The target was Yfhj, from Bacillales.

Target sequence: MNRNEQYERLAVILKEKNDVLNDSEAVTWVEVLWEDFETSLAKAGEPYPGEAKAFQYVIQQIDAYGAQLHLFQTKNEKFKHLMSKRNLH

Starting minibinder sequence: MSPKEKREYYEDQLEFLEFLMEIVREAIKEAESPELKEKLRELKITIVIQINKAEADLALVDIEEEQ

A model of the two together, with the target as the first chain:
Amino acid sequence: MNRNEQYERLAVILKEKNDVLNDSEAVTWVEVLWEDFETSLAKAGEPYPGEAKAFQYVIQQIDAYGAQLHLFQTKNEKFKHLMSKRNLH
Amino acid sequence: MSPKEKREYYEDQLEFLEFLMEIVREAIKEAESPELKEKLRELKITIVIQINKAEADLALVDIEEEQ
Repeated sequence: MNRNEQYERLAVILKEKNDVLNDSEAVTWVEVLWEDFETSLAKAGEPYPGEAKAFQYVIQQIDAYGAQLHLFQTKNEKFKHLMSKRNLH
Repeated sequence: MSPKEKREYYEDQLEFLEFLMEIVREAIKEAESPELKEKLRELKITIVIQINKAEADLALVDIEEEQ
């Protein structure tokens, strides 16, 4: 399964938890959460641990606060920056 | 919990996780076996995940206070 197919599967899962996000927004949030994981590990000095770990991480974030993701854009500077780069409005 | 109590809880959690990160970094430097170094690096990854979760929880507290 390629990266885009993994994003699409995660976006379906996210939309099951969040009925405010449309398809494009859900995919964008999955990409943001995935990039957040990679960036956080790089800052801590760790190499990319593989797509299985990243997929599991995004599942965990969706479980924890997926229903509120549409509210995060204006409150968290990290996500605000990442979302604006992707033209999600 | 009140928003103030939630914020203090997650801020304390972040402080503790950053302290653990310092300990793990030092332990990796001192570890003599490749197996121990690997386990400590896995622990580091877990700490990163927990820091990210606590940061998201703080953002959610801020959202709740604005409503």

All structures and binding outcomes described here were computed, and none was tested by experiment.

## Variant 1

The binder first received I49->L and Q67->R. Its I49, on the second helix, had rested against target F37 and Y57, while its terminal Q67 had grazed target L71. This variant was predicted to underperform the starting design in binding. Leucine kept the same aromatic partners, arginine found no lasting contact, and binder A56 lost target F72, although binder R41 gained a salt bridge to target E46. These contacts did not clearly explain the decline, and neither substitution was kept.

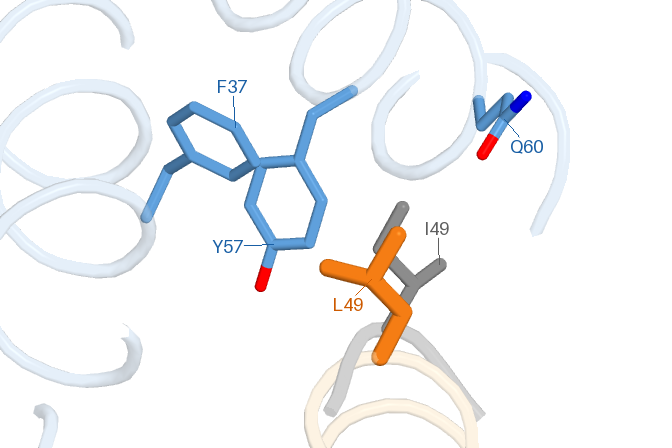
Binder I49->L beside target F37, Y57 and Q60, with the old side chain in gray, the new one in orange and target residues in blue. Each close-up shows one of several predicted models, with close polar atoms joined by dashes; the description keeps to bonds found in a majority of the models.

## Variant 2

K53->S replaced a second-helix binder lysine that had only brushed target Q60 and Q61. The variant was expected to bind far more tightly than the starting design. Binder S53 formed a backbone hydrogen bond with target Y65, whose ring also gained packing from binder D57 and L60, with D57 adding a hydrogen bond. Removing a long, poorly engaged side chain probably let the helix settle against this tyrosine. This became the best design so far.

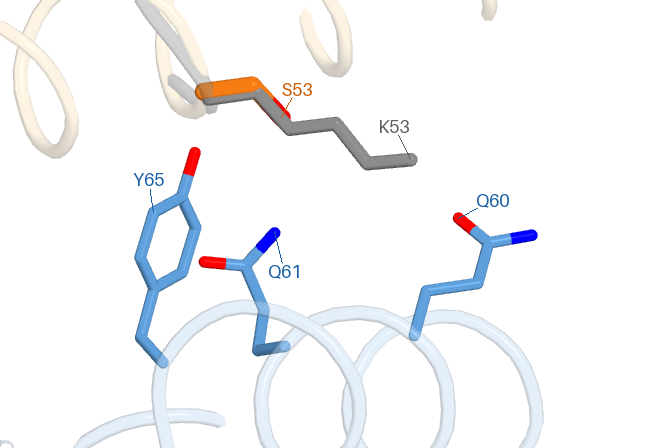
Binder K53->S with target Q60, Q61 and Y65.

## Variant 3

R41->H and I49->T altered binder residues that had lain against target E46 and the target F37/Y57 pair, respectively. In predicted binding, the combination stood above the best design so far. Histidine hydrogen-bonded to target E46, and threonine retained both aromatic contacts. Binder K44 gained packing with target A44, and binder I45 with target E46 and P49. The shorter side chains may have allowed a closer approach, though their effects could not be separated. Both were carried forward.

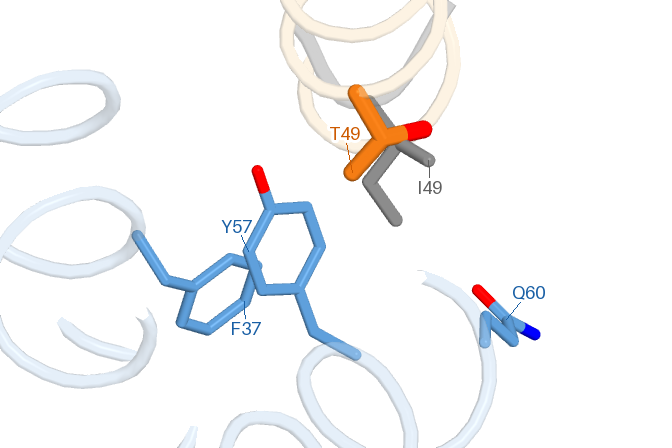
Binder I49->T with target F37, Y57 and Q60.

## Variant 4

T49->V exchanged a hydroxyl for a methyl group where the binder met target F37 and Y57. The substitution was computed to be roughly neutral for binding. Valine touched only Y57 of that pair, while binder N52 gained a hydrogen bond to target D36. The threonine hydroxyl thus seemed dispensable, with a compact, branched shape perhaps mattering more. Threonine was retained.

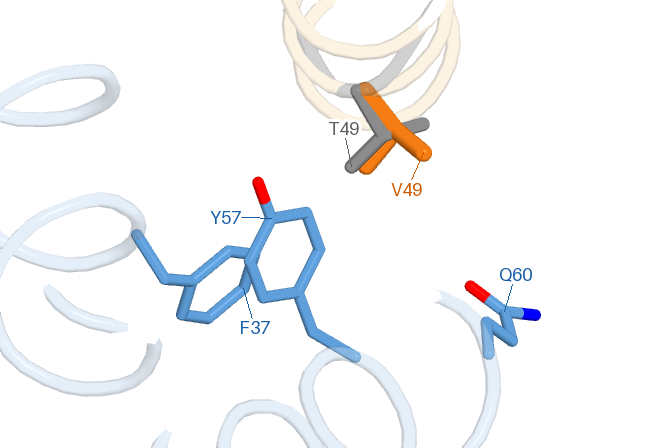
Binder T49->V with target F37, Y57 and Q60.

## Variant 5

I45->Q, D57->R and E66->D were introduced together. Binder I45 had nestled among target F37, L41, E46 and P49, binder D57 had hydrogen-bonded to target Y65, and binder E66 had paired with target K75. The change was predicted to hurt binding severely and was discarded. No reliable bound arrangement emerged. A polar amide in a largely hydrophobic site, a charge reversal and a shortened acid were all plausible causes.

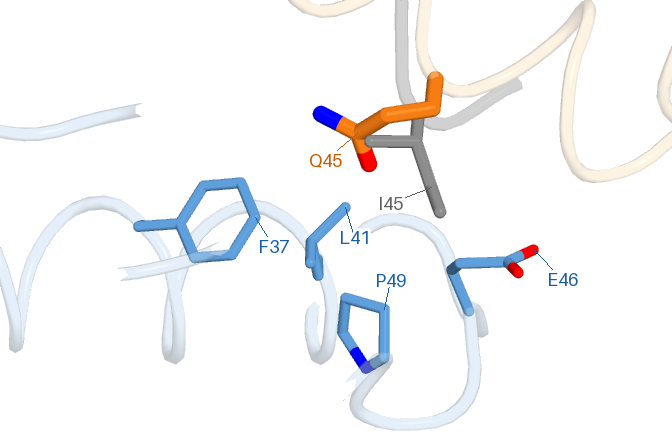
Binder I45->Q, laid onto the earlier design's pose, with target F37, L41, E46 and P49.

## Variant 6

I45->G, A56->H and D57->A changed the binder's contact with the patch around target L41, its alanine against target Y65 and F72, and its aspartate bonded to target Y65. This binder was predicted to fall far short of the best design so far and was dropped. It could not be placed on the target with confidence. Glycine may have cost both packing and helix stability, but the other substitutions could also have contributed.

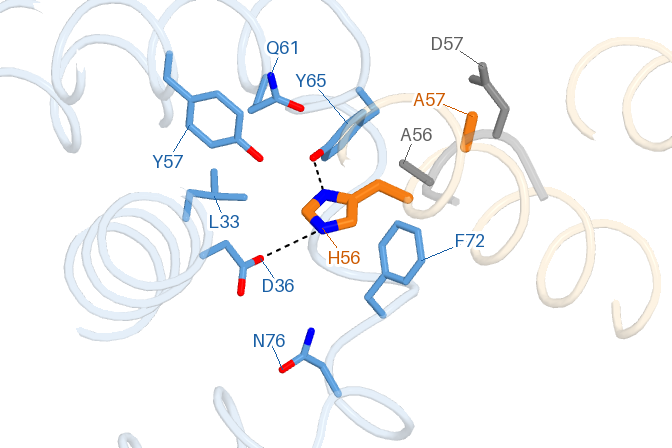
Binder A56->H and D57->A with target residues including L33, Y65 and F72.

## Variant 7

D62->F, E66->Y and Q67->M made the binder's C-terminal end more hydrophobic. Its E66 had formed a salt bridge with target K75, while its D62 and Q67 had skimmed target K75 and L71. Weaker binding was expected than for the best design so far. None of the new side chains engaged steadily, the binder shifted, and its E55 exchanged target K78 for R86. Charge pairing had apparently been surrendered without useful packing from the replacements, which were not kept.

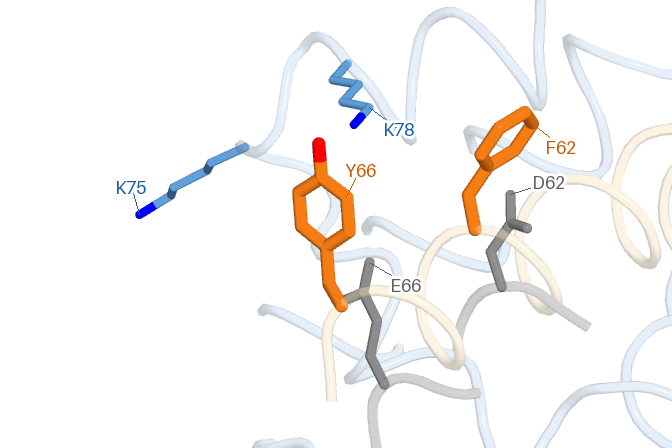
Binder E66->Y and D62->F with target K75 and K78.

## Variant 8

L60->I and I63->T affected a binder leucine touching target Y65, Q68 and F72, and an isoleucine touching target L71, F72 and K75. The pair's computed standing was far below the best design so far, and it was rejected. The complex was too uncertain to assign contacts. Altered branching, reduced hydrophobic surface or both may have spoiled the fit around target F72.

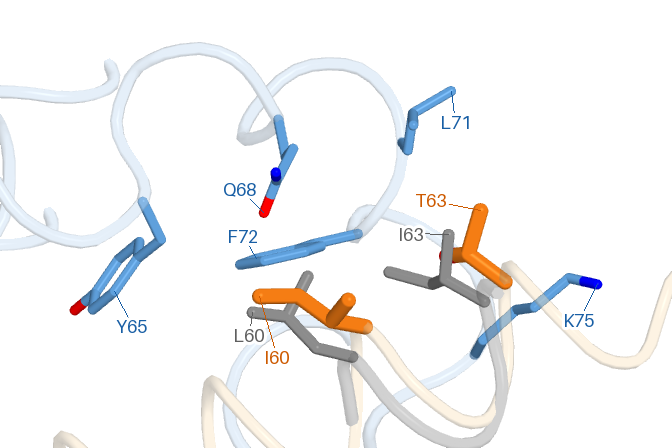
Binder L60->I and I63->T with target Y65, Q68, L71, F72 and K75.

## Variant 9

The next substitutions were V48->A, E55->N and Q67->E. Binder V48 had covered target S40 and L41, binder E55 had paired with target K78, and binder Q67 had scarcely reached target L71. The set was a large predicted loss for binding and was not carried forward. No dependable pose was obtained, so lost hydrophobic packing and a missing salt bridge remained only possible explanations.

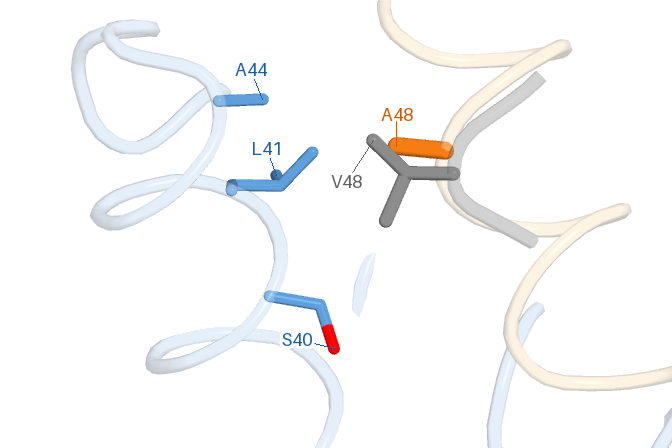
Binder V48->A with target S40, L41 and A44.

## Variant 10

A56->F enlarged the binder alanine lying against target Y65 and F72. The change was modelled as about neutral for binding. The ring reached target L33, Y65, L69 and F79, and binder A59 picked up target F72, but binder I63 lost target K75. This hydrophobic pocket evidently had room for a ring, although adjustments nearby may have offset any benefit. The best design so far was unchanged.

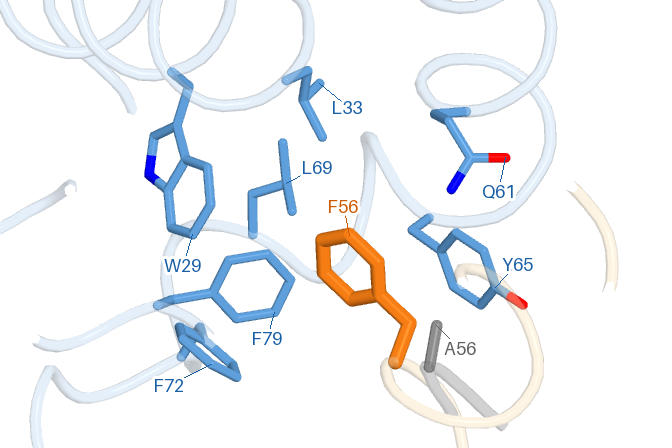
Binder A56->F with target residues including L33, Y65, L69, F72 and F79.

## Variant 11

H41->Q, I45->L and V48->I altered successive binder turns, which had contacted target E46, the target patch of F37, L41 and P49, and target S40 and L41. This binder was predicted to underperform the best design so far by a wide margin. Glutamine hardly reached target E46, leucine lay against target P49 and K53, and isoleucine met only target A44. Binder K44 also lost its hydrogen bond to target A44. Withdrawal from target F37 and L41 probably contributed, and the variant was discarded.

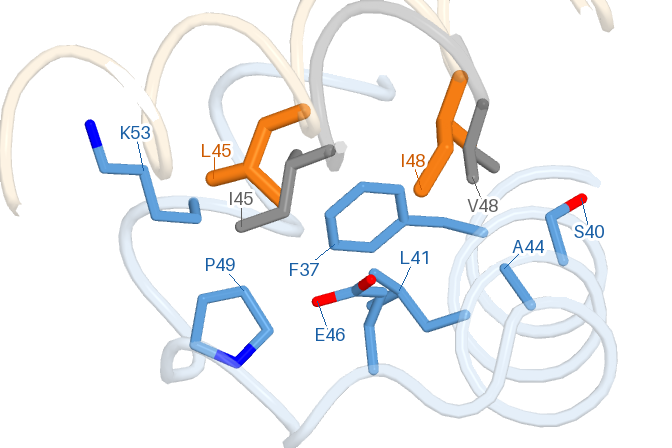
Binder I45->L and V48->I with target residues including F37, L41, A44, P49 and K53.

## Variant 12

R25->L replaced a first-helix binder arginine hydrogen-bonded to the backbone of target A44, and I45->Y replaced the isoleucine among target F37, L41, E46 and P49. The variant was expected to bind much more weakly than the best design so far and was set aside. Its placement was unresolved. Tyrosine may have been too bulky, and the leucine side chain could not supply the arginine's hydrogen bond.

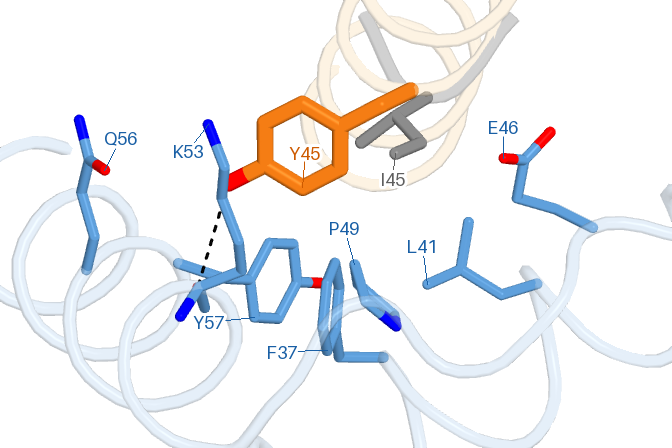
Binder I45->Y with target residues including F37, L41, E46 and P49.

## Variant 13

K44->R was combined with Q67->L. Binder K44 had bonded to the backbone of target A44 and formed a salt bridge with target E46, whereas binder Q67 had grazed target L71. The pair approximately matched the best design so far in predicted binding. Arginine preserved both polar interactions and added a hydrogen bond to the backbone of target G45, while leucine stayed peripheral. The two cations appeared to serve much the same role, and neither substitution was adopted.

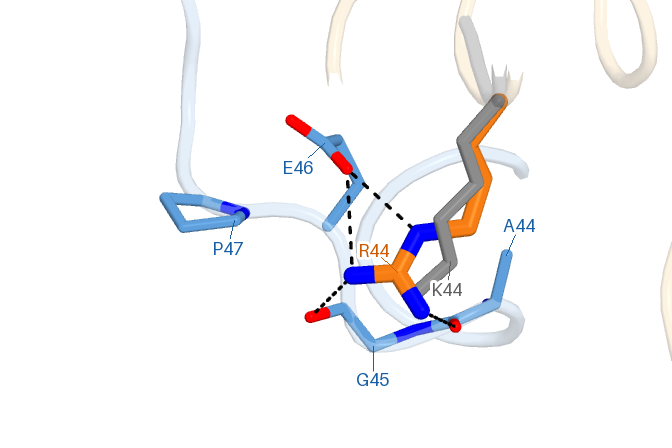
Binder K44->R with target A44, G45, E46 and P47.

## Variant 14

S53->Y and Q67->V replaced the binder serine with a backbone hydrogen bond to target Y65 and the glutamine near target L71. Together they were a large computed loss for binding and were rejected. Tyrosine kept the backbone bond, packed against target Q61 and Y65, and hydrogen-bonded to target Q60, while valine made no stable contact. The added contacts did not explain the loss, but the earlier benefit of removing lysine suggested that binder position 53 tolerated bulk poorly.

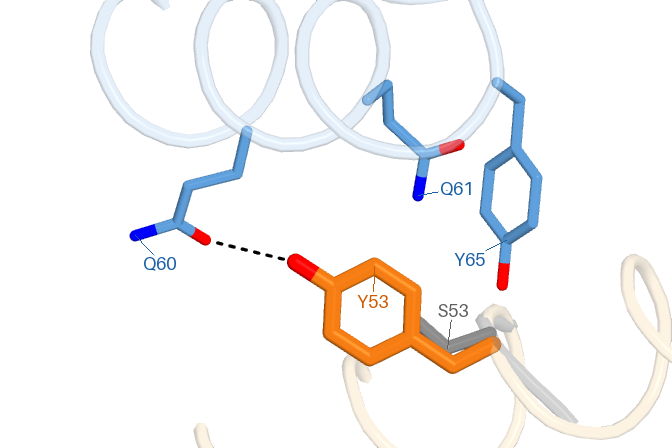
Binder S53->Y with target Q60, Q61 and Y65.

## Variant 15

V48->I was examined alone, at the binder valine covering target S40 and L41. The change was predicted to leave binding essentially unaltered. Isoleucine kept both partners and reached target A44, while binder T49 lost target F37. An extra methyl group seemed tolerable, implying that the decline in variant 11 arose from its other substitutions or their combination. Valine stayed in place.

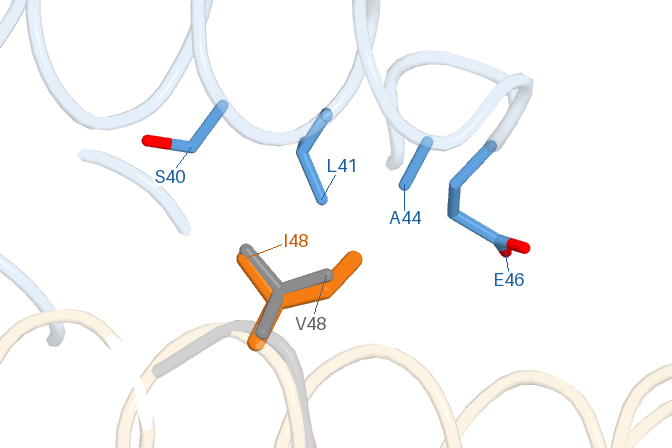
Binder V48->I with target S40, L41, A44 and E46.

## Variant 16

V48->L, S53->Y and A56->Y changed binder residues that had met target S40 and L41, target Y65, and target Y65 and F72, respectively. This binder was predicted to perform far worse than the best design so far and was dropped. Leucine traded target S40 for A44, binder Y53 leaned on target Q61 and Y65, and binder Y56 reached target L33 and F79 and hydrogen-bonded to target D36. However, binder I45, T49 and I63 lost target L41, F37 and K75, respectively. The combined bulk may have unseated the helix.

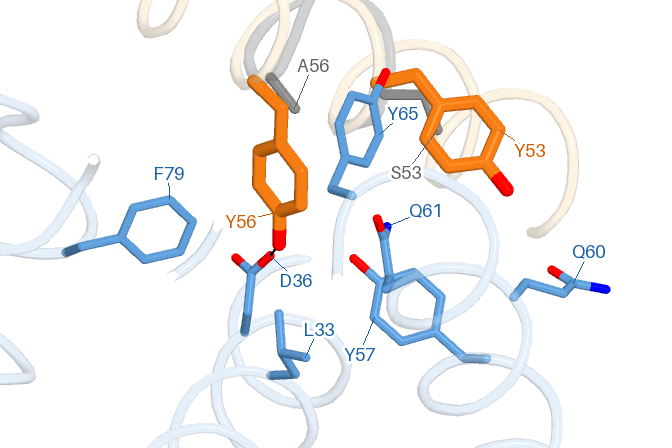
Binder A56->Y and S53->Y with target residues including L33, D36, Q61, Y65 and F79.

## Variant 17

K44->H and E55->N replaced binder residues that had formed salt bridges with target E46 and K78. The variant was expected to bind more weakly than the best design so far. Histidine still packed against target A44 and E46 and hydrogen-bonded to the latter, but asparagine had no steady partner. Binder S53 and D57 also lost their hydrogen bonds to target Y65. This erosion of polar contacts was a likely cause, and the pair was not retained.

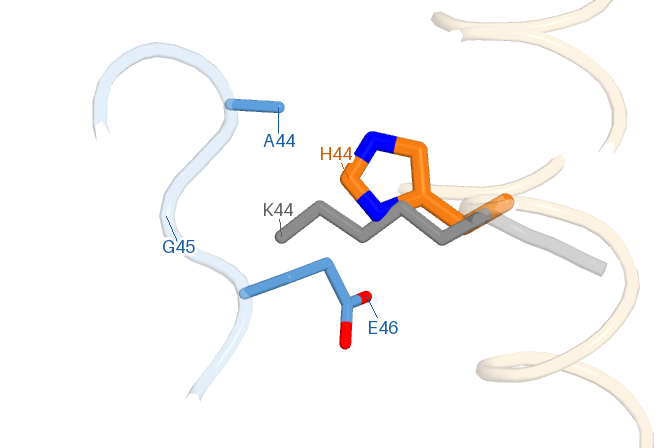
Binder K44->H with target A44, G45 and E46.

## Variant 18

K44->H, A56->F and A59->G were combined. Binder K44 had engaged target A44 and E46, binder A56 had touched target Y65 and F72, and binder A59 had skimmed target K75 and N76. In predicted binding, the set surpassed the best design so far. Histidine hydrogen-bonded to target E46, and phenylalanine contacted target F72 as well as L33, Y65, L69 and F79. Glycine made only glancing contacts but may have given the pocket room to close around the ring. No substitution could be credited alone, and all three were carried forward.

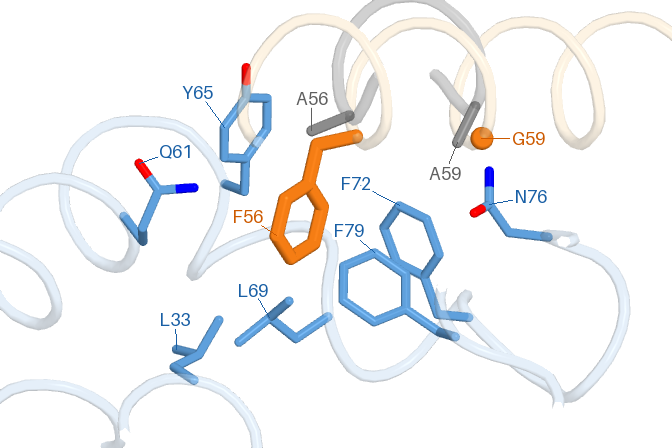
Binder A56->F and A59->G with target residues including L33, Y65, L69, F72, N76 and F79.

## Variant 19

T49->Y and D62->Q altered the binder threonine against target F37 and Y57 and an aspartate that had brushed target N76. The pair was a predicted loss for binding and was not kept. Tyrosine retained both aromatic partners, glutamine made no lasting contact, and binder S53 lost a hydrogen bond to target Q61. The larger ring may have disturbed the neighbouring helical turn, although its effect was not isolated.

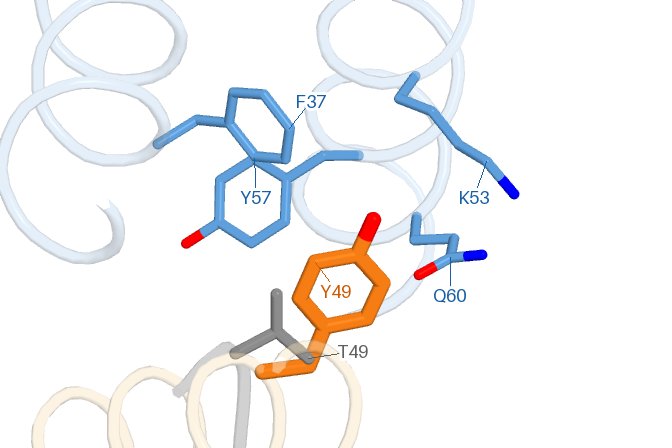
Binder T49->Y with target F37, K53, Y57 and Q60.

## The final design and the target's preferences

Variant 18 was the best design overall, carrying R41->H, K44->H, I49->T, K53->S, A56->F and A59->G. Its interface was modelled with confidence, and it was predicted to bind far better than the starting design.

Final sequence: MSPKEKREYYEDQLEFLEFLMEIVREAIKEAESPELKEKLHELHITIVTQINSAEFDLGLVDIEEEQ

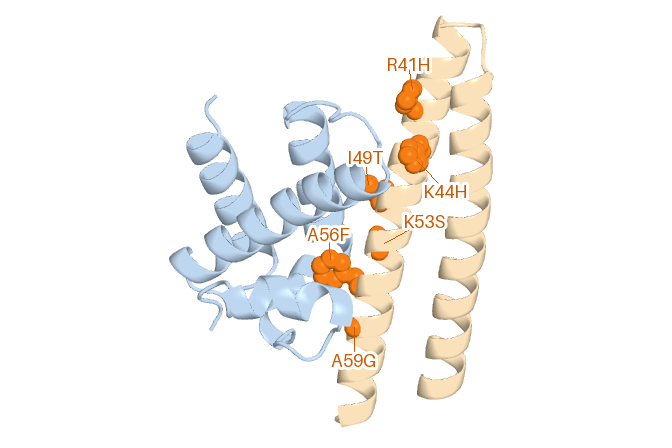
The final complex, with the target in pale blue, the binder in pale orange and side chains that differ from the start as orange spheres.

The predictions favored a binder whose second helix lay closely along the target's hydrophobic and aromatic surface. The clearest preference was for a small residue at binder position 53, where serine apparently let binder D57 and L60 gather around target Y65. The patch formed by target F37, L41 and Y57 suited compact, branched binder residues: isoleucine at 45, valine or isoleucine at 48, and threonine or valine at 49. Binder L60 and I63 covered target F72. Phenylalanine at binder position 56 filled the adjoining pocket, but accompanied a predicted gain only alongside binder H44 and G59.

Around this core, the favored design offered hydrogen bonds from binder H41 and H44 to target E46, from binder R25 to the backbone of target A44, and from binder N52 to target S40 and Y57. Binder E55 and E66 supplied negative charges opposite target K78 and K75.

The predictions disfavored variants that placed bulky residues at binder positions 49 or 53, replaced binder I45, altered binder L60 and I63 together, or removed those glutamates, although most of this evidence came from combined substitutions. Overall, they favored side chains that preserved the fit of the whole helix over larger ones that merely added local contacts.